Target, the endodeoxyribonuclease RusA from Leptospirillum ferriphilum: MIRFFVAGTPIPKGRPRMTRTGHAYTPQKTRTYESKLAFFGSREMTGKPPLECPLQVDLMVVLPIPESWSRKKKAEALACKILPTGRKDLDNFVKILDGLNGIVWKDDGQICALSARKVYGEIPGLHIVIEEYLS

Starting binder, a nanobody numbered sequentially rather than by an antibody scheme: QVQLVESGGGLVQAGGTLKLSCAASGSISSLFRMAWYRQAPGKQRELVASINFNGRTNYADSVKGRFTISKDNAENTLYLRMNSLKPEDTAVYYCKALRLVPYDSYEYWGQGTQVTVSS

This is the structural model for those sequences.
């Protein structure tokens, strides 16, 4: 089992944007977060080569609780009675896993099973758990 | 901090059914994974079944099709329904919870409940 946490409000994969000359590029916020993801993933590997086996990946996206909410509403969010339903789509967070290619695994095509959830939490961040997929 | 208390163990004849419960002292909906483990005398503790925060389940090959893991987030309780019990299922059954925190994880274990299957 390989597990790590990337602190800070998770940034989903942004859409590629076009330069005035038609070249596609990735927005700076996405590139910075992918670099952060790569750093923590590389550190967890401790010099081991990327995994080559079929993989199971579990992703928990922890979003910040709005400060304007009442103490009661914040407690309900921490208990997962209130879940994040805003614009930060879960599938775009999954796409950020491309930043781990060549670091934790050779290619994200190795991911045979994937689960993901968004929740509120006191310490925003991204939990990533990677295990060999055993059918 | 989460405290786990198992119940529902006992003596049952082969082919019988038991339902184990694990009551948690706090919310289980925020836990990354809950699981049942078992340990027979002279053997290592082994995974029986697990359920992650999204409801995805995994089972040991020896129990697939006979055992069902489930949870009730409103009651903060983990369950194991055990059908078609065999003498080989005799063990102490432990509830486990995994909480993820920044840069760390905490494992919580119950005290266990004895399951004895007579032939």
């Amino acid at each position: 089992m390989i597990r790590f946490f990337v602190a800070g409000t998770p940034i989903p994969k942004g859409r590629p944007r076009m330069t005035r000359t038609g070249h596609a590029y990735t927005p700076q916020k996405t590139r910075t977060y992918e670099s952060k993801l790569a750093f923590f993933g590389s550190r967890e590997m401790t010099g081991k080569p990327p995994l080559e086996c079929p993989l199971q990946v579990d992703l928990m996206v922890v979003l910040p609780i709005p400060e304007s909410w009442s103490r009661k509403k914040k407690a309900e969010a921490l208990a997962c009675k209130i879940l994040p339903t805003g614009r930060k789509d879960l599938d775009n967070f999954v796409k950020i896993l491309d930043g781990l290619n060549g670091i934790v695994w050779k290619d994200d095509g190795q991911i045979c099973a994937l689960s993901a959830r968004k929740v509120y939490g006191e310490i925003p961040g991204l939990h990533i758990v990677i295990e060999e997929y055993l059918s | 901090q989460v405290q786990l208390v198992e119940s529902g163990g006992g003596l049952v004849q082969a082919g019988g059914t038991l339902k184990l419960s694990c009551a948690a002292s706090g919310s289980i909906s925020s836990l990354f994974r809950m699981a049942w483990y078992r340990q027979a005398p002279g053997k290592q503790r082994e995974l029986v079944a697990s359920i992650n925060f999204n409801g995805r389940t995994n089972y040991a090959d020896s129990v697939k099709g006979r055992f069902t893991i489930s949870k009730d987030n409103a009651e903060n309780t983990l369950y194991l329904r055990m059908n078609s019990l065999k003498p080989e299922d005799t063990a102490v059954y432990y509830c486990k919870a995994l909480r993820l925190v920044p840069y760390d994880s905490y494992e919580y274990w119950g005290q266990g409940t004895q399951v004895t299957v007579s032939s």

The site lies mainly on the target's strands, where nonpolar Phe5, Met60 and Val129 mix with charged Arg3, Asp58 and Glu131. All three of the binder's CDR loops reach it. Every structure and outcome here is a computational prediction of the interface, not a measurement. Each variant is compared with the parent sequence, the best design up to that point.

## Variant 1

Q: Binder Asn52, in CDR2, hydrogen-bonds to target Asp58. What does N52D do?

A: Predicted binding is essentially unchanged, and the parent sequence stays. Two negative charges now sit close together, but the binder shifts and CDR1 gains backbone hydrogen bonds to target Leu78, perhaps compensating.

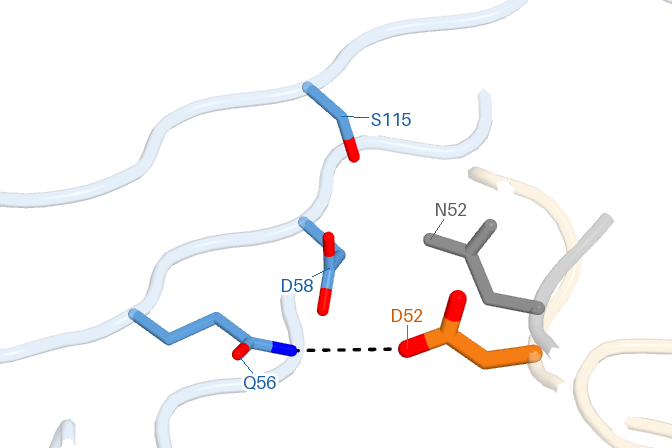
N52D near target Gln56, Asp58 and Ser115, with the old side chain gray, the new one orange and target residues blue. Only one of the repeated predictions is pictured each time, with dashes for its possible hydrogen bonds; the text goes by what most predictions agree on, which may be fewer bonds.

## Variant 2

Q: In CDR3, Pro102 rests against target Phe5 and Ile123. How does P102T fare?

A: It is disfavored by the calculation and dropped. No reliable binding geometry emerges; a branched, polar side chain may fit this nonpolar spot poorly.

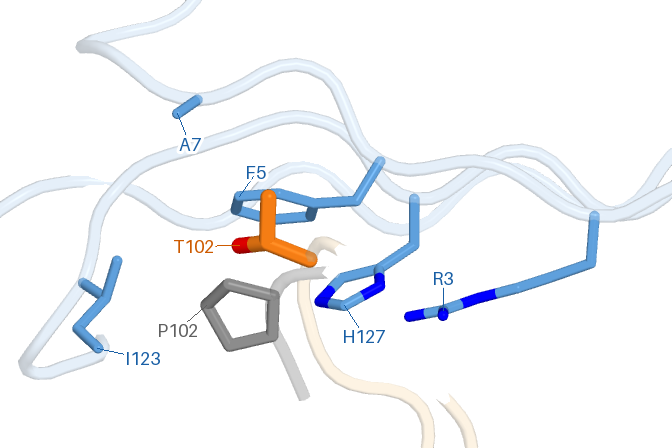
P102T, overlaid on the parent's pose, with target Phe5 and Ile123.

## Variant 3

Q: Leu100, also in CDR3, lies against target Arg3 and His127. What happens with L100G?

A: The replacement is predicted to impair binding and is discarded. The binder's placement becomes uncertain, plausibly because glycine leaves nothing to cover those residues.

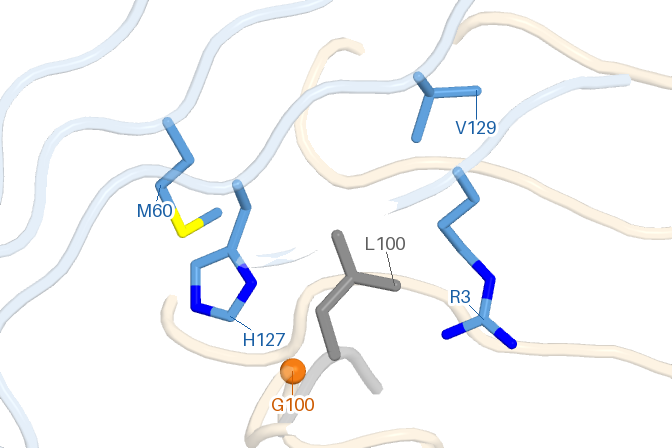
L100G with target Arg3 and His127.

## Variant 4

Q: CDR1's Phe32 contacts target Asp58 and Val129, while CDR3's Ser105 only grazes target Arg3. What of F32L/S105D?

A: The calculation disfavors the pair, so the parent sequence stands. With no dependable model of the complex, neither replacement can be singled out.

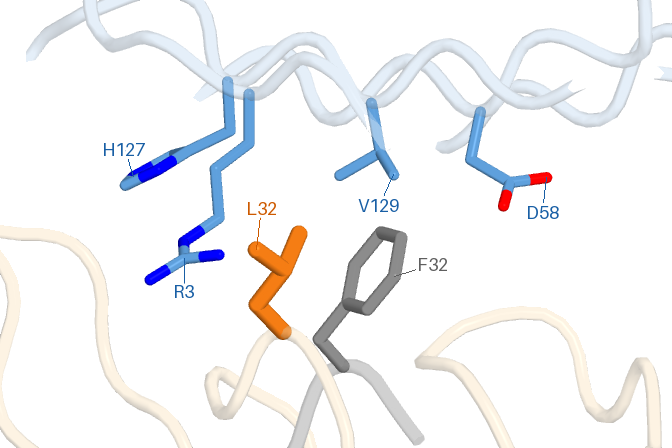
F32L with target Asp58 and Val129.

## Variant 5

Q: CDR2's Phe53 spreads over target Asp58, Met60, Ala116 and Arg117; CDR3's Asp104 has no consistent partner. How does F53D/D104E compare?

A: It is predicted to impair binding and is set aside. No clear arrangement is found. Trading a broad ring for a negative charge near target Asp58 is a likely cause, though untested alone.

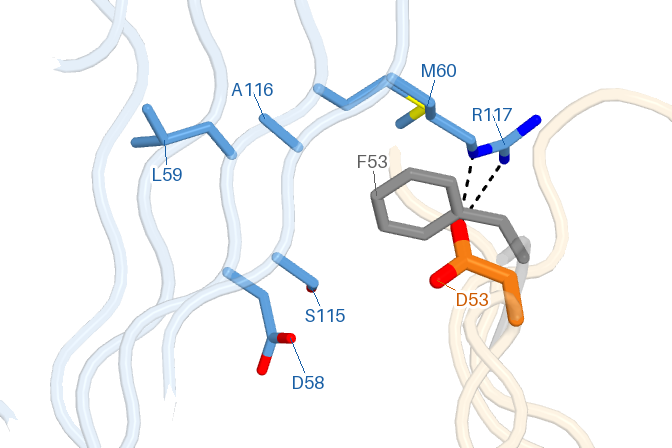
F53D with target Asp58, Met60, Ala116 and Arg117.

## Variant 6

Q: L100I puts an isomer in place of the leucine beside target Arg3 and His127. Does that matter?

A: Yes: it is disfavored by the calculation and not kept. The docking is uncertain, but branching next to the backbone may suit this position poorly.

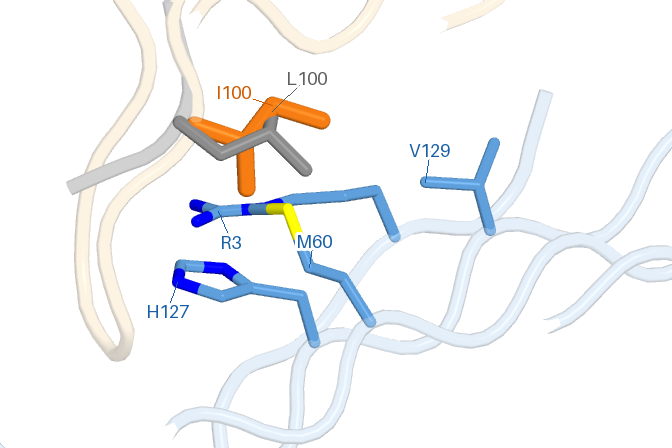
L100I, overlaid on the parent's pose, with target Arg3 and His127.

## Variant 7

Q: Y59I/L100F changes CDR2's Tyr59, which has no stable target contact, and the leucine against target Arg3 and His127. What follows?

A: The pair is predicted to improve binding and becomes the parent sequence. Phe100 covers target Met60, His127 and Val129, while Ile59 just brushes the target's C-terminus. CDR2 also gains contacts with target Asp58 and Ser115. Credit cannot be assigned to either replacement from this variant.

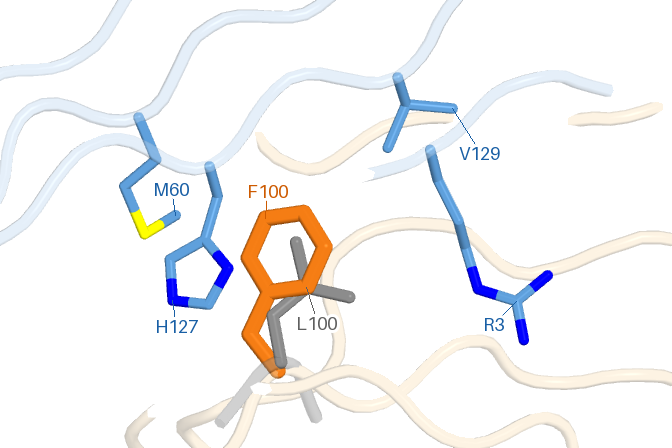
L100F with target Arg3, Met60, His127 and Val129.

## Variant 8

Q: CDR3's Tyr103 now sits on target Phe5, Ala7 and Ile123. What does Y103K do?

A: It is strongly disfavored by the calculation and rejected. No trustworthy complex results. A flexible, charged chain is probably a poor substitute for a ring on this nonpolar patch.

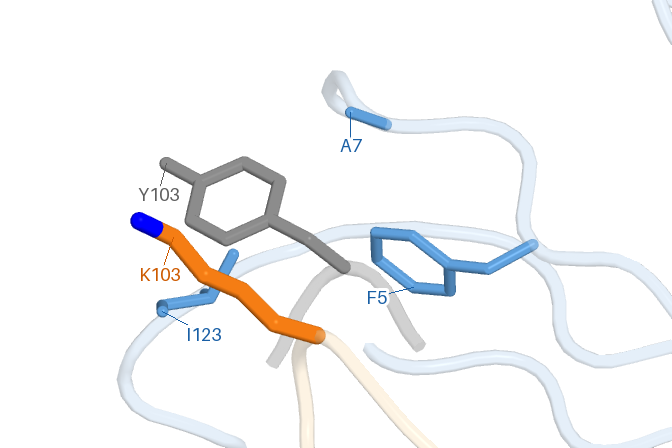
Y103K with target Phe5, Ala7 and Ile123.

## Variant 9

Q: Pro102 now touches only Ile123 of the target. How does P102G fare?

A: The calculation favors it, and it joins Ile59 and Phe100 in the parent sequence. The binder shifts, Gly102's backbone hydrogen-bonds to target Arg3, and binder Ser29 gains contacts with target Cys80 and Arg117, though some contacts with Asp58 go. Glycine may let the loop settle in a way that neither proline nor threonine allows.

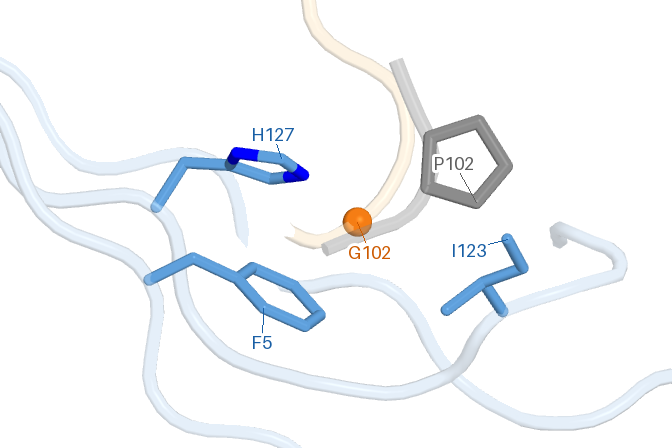
P102G with target Phe5, Ile123 and His127.

## Variant 10

Q: With glycine beside it, Tyr103 contacts target Phe5, Ala7 and Phe40, and its backbone hydrogen-bonds to target Arg3. What does Y103K do here?

A: Again it is predicted to impair binding severely and is discarded, with no settled placement. The same result in both backgrounds suggests that this patch depends on the ring.

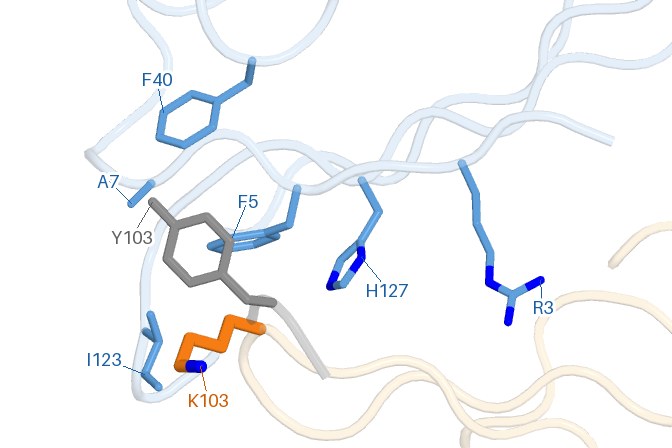
Y103K with target Arg3, Phe5, Ala7 and Phe40.

## Variant 11

Q: In CDR1, Ser27 touches target Ala79 and hydrogen-bonds to its backbone, while Phe32 covers target Asp58, Met60 and Val129. What about S27L/F32V?

A: This variant is disfavored by the calculation and left behind. Leu27 lies against target Leu78 without that hydrogen bond, and Val32 reaches only Met60. Either loss could outweigh the backbone bonds CDR1 gains elsewhere.

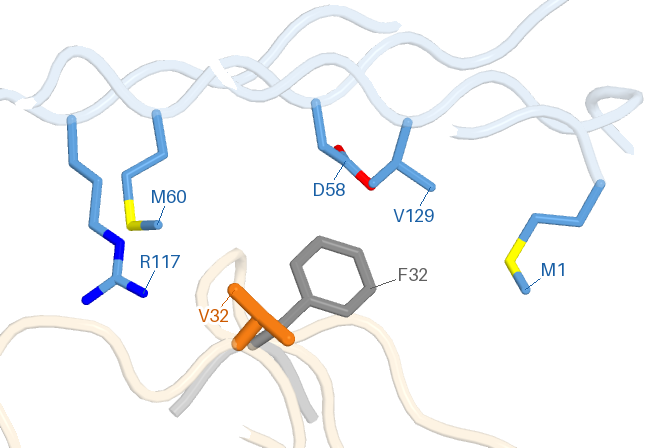
F32V with target Asp58, Met60 and Val129.

## Variant 12

Q: F32L/R33Q replaces the same ring, along with the neighboring arginine that forms a salt bridge to target Glu131. What is the effect?

A: Together they are predicted to impair binding, and neither is kept. The binder shifts, Leu32 retains only target Met60, and Gln33 offers Glu131 a neutral hydrogen bond. Reduced coverage and the lost charge pair may both contribute.

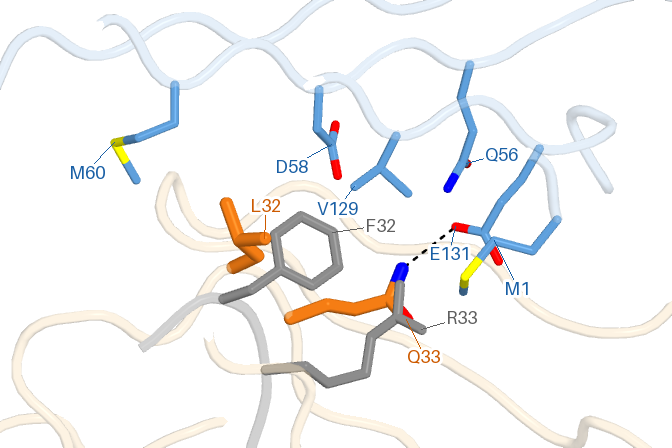
F32L/R33Q with target Asp58, Met60, Val129 and Glu131.

## Variant 13

Q: Phe100 now contacts target Arg3, His127 and Val129. What happens when F100L restores the original residue?

A: The reversal is predicted to improve binding, giving a parent sequence with Ile59, Leu100 and Gly102. Leu100 touches target Arg3 and His127 but not Val129, and CDR3 loses its backbone bonds to Arg3. However, binder Arg33 regains a salt bridge to target Asp58, and binder Asn52 and Phe53 engage target Ser115. The smaller side chain may let the other loops seat better, so the ring need not have caused variant 7's gain.

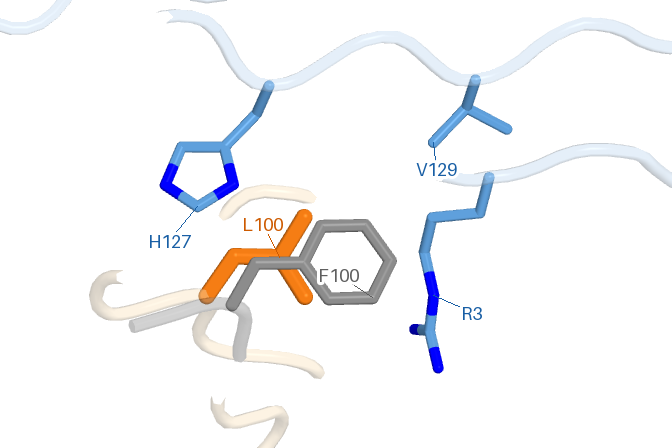
F100L with target Arg3, His127 and Val129.

## Variant 14

Q: Phe32 still covers target Asp58, Met60 and Val129. How does F32M, on its own, compare?

A: It is disfavored by the calculation, and phenylalanine stays. Met32 reaches the same residues, while binder Ser27 loses some contact with target Ala79. The contacts explain little; a flat, rigid ring may simply fit better.

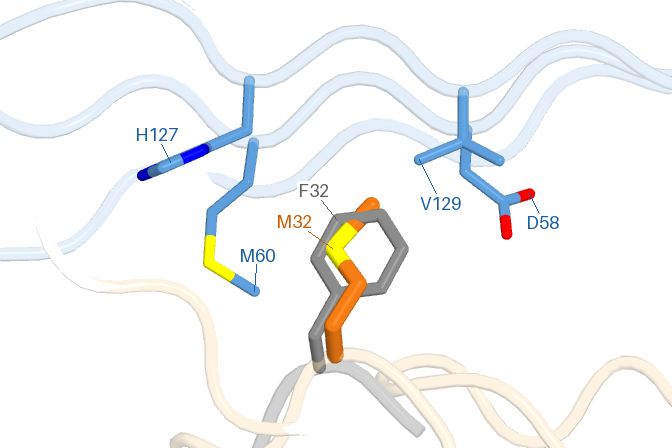
F32M with target Asp58, Met60 and Val129.

## Variant 15

Q: CDR2's Asn54 leans on target Ser115 and hydrogen-bonds to the backbone of target Ala116. What does N54D do?

A: It is predicted to impair binding and is not adopted. Asp54 hydrogen-bonds to Ser115 instead, and binder Asn52 loses its own bond to that serine. Aspartate lacks the amide donor that probably secured the backbone contact.

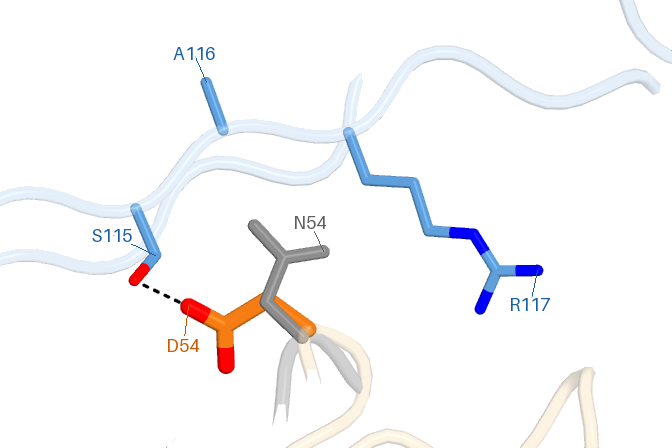
N54D with target Ser115, Ala116 and Arg117.

## Variant 16

Q: Ser30, in CDR1, makes only glancing contact with target Leu78 and Cys80. What comes of S30F?

A: The calculation strongly disfavors it, and the parent sequence stands. Phe30 reaches target Gly121, but binder Ser27 loses its hold on target Ala79, and binder Ser29 its backbone bond to target Arg117. The bulky ring appears to dislodge the loop.

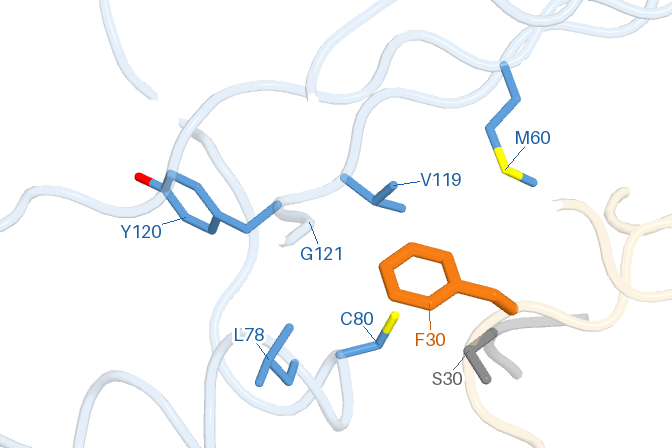
S30F with target Leu78, Cys80 and Gly121.

## What the target asks of a binder

The best design overall is variant 13, carrying Y59I/P102G relative to the start: QVQLVESGGGLVQAGGTLKLSCAASGSISSLFRMAWYRQAPGKQRELVASINFNGRTNIADSVKGRFTISKDNAENTLYLRMNSLKPEDTAVYYCKALRLVGYDSYEYWGQGTQVTVSS

It is predicted to bind far better than the starting nanobody, although its modelled interface is only moderately certain.

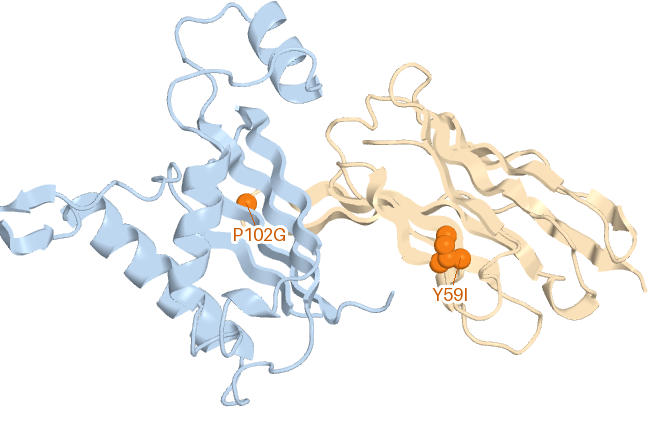
The final complex, with the target pale blue, the binder pale orange and side chains that differ from the start as orange spheres.

The predictions favor aromatic rings at three binder positions: Tyr103 on target Phe5 and Ala7, Phe32 across target Asp58, Met60 and Val129, and Phe53 over target Met60 and Ser115 to Arg117. The evidence is strongest for Tyr103 and weakest for Phe53, which is never replaced alone. In CDR3 they also favor leucine at 100, against target Arg3 and His127, and flexible glycine at 102. Ile59 is retained, but its own contribution is unresolved.

Around these sit polar partners. In the final model, binder Arg33 pairs with target Asp58 and Glu131, while binder Asn52 and Arg56 bond to target Asp58 and Ser115. A neutral amide at 54 suits the backbone of target Ala116, and small serines in CDR1 preserve bonds to target Ala79 and Arg117.

The predictions argue against lysine at 103, bulk at 30, nonaromatic side chains at 32, glycine at 100, and branching next to the backbone at 100 or 102. Added negative charge in CDR2 is at best neutral.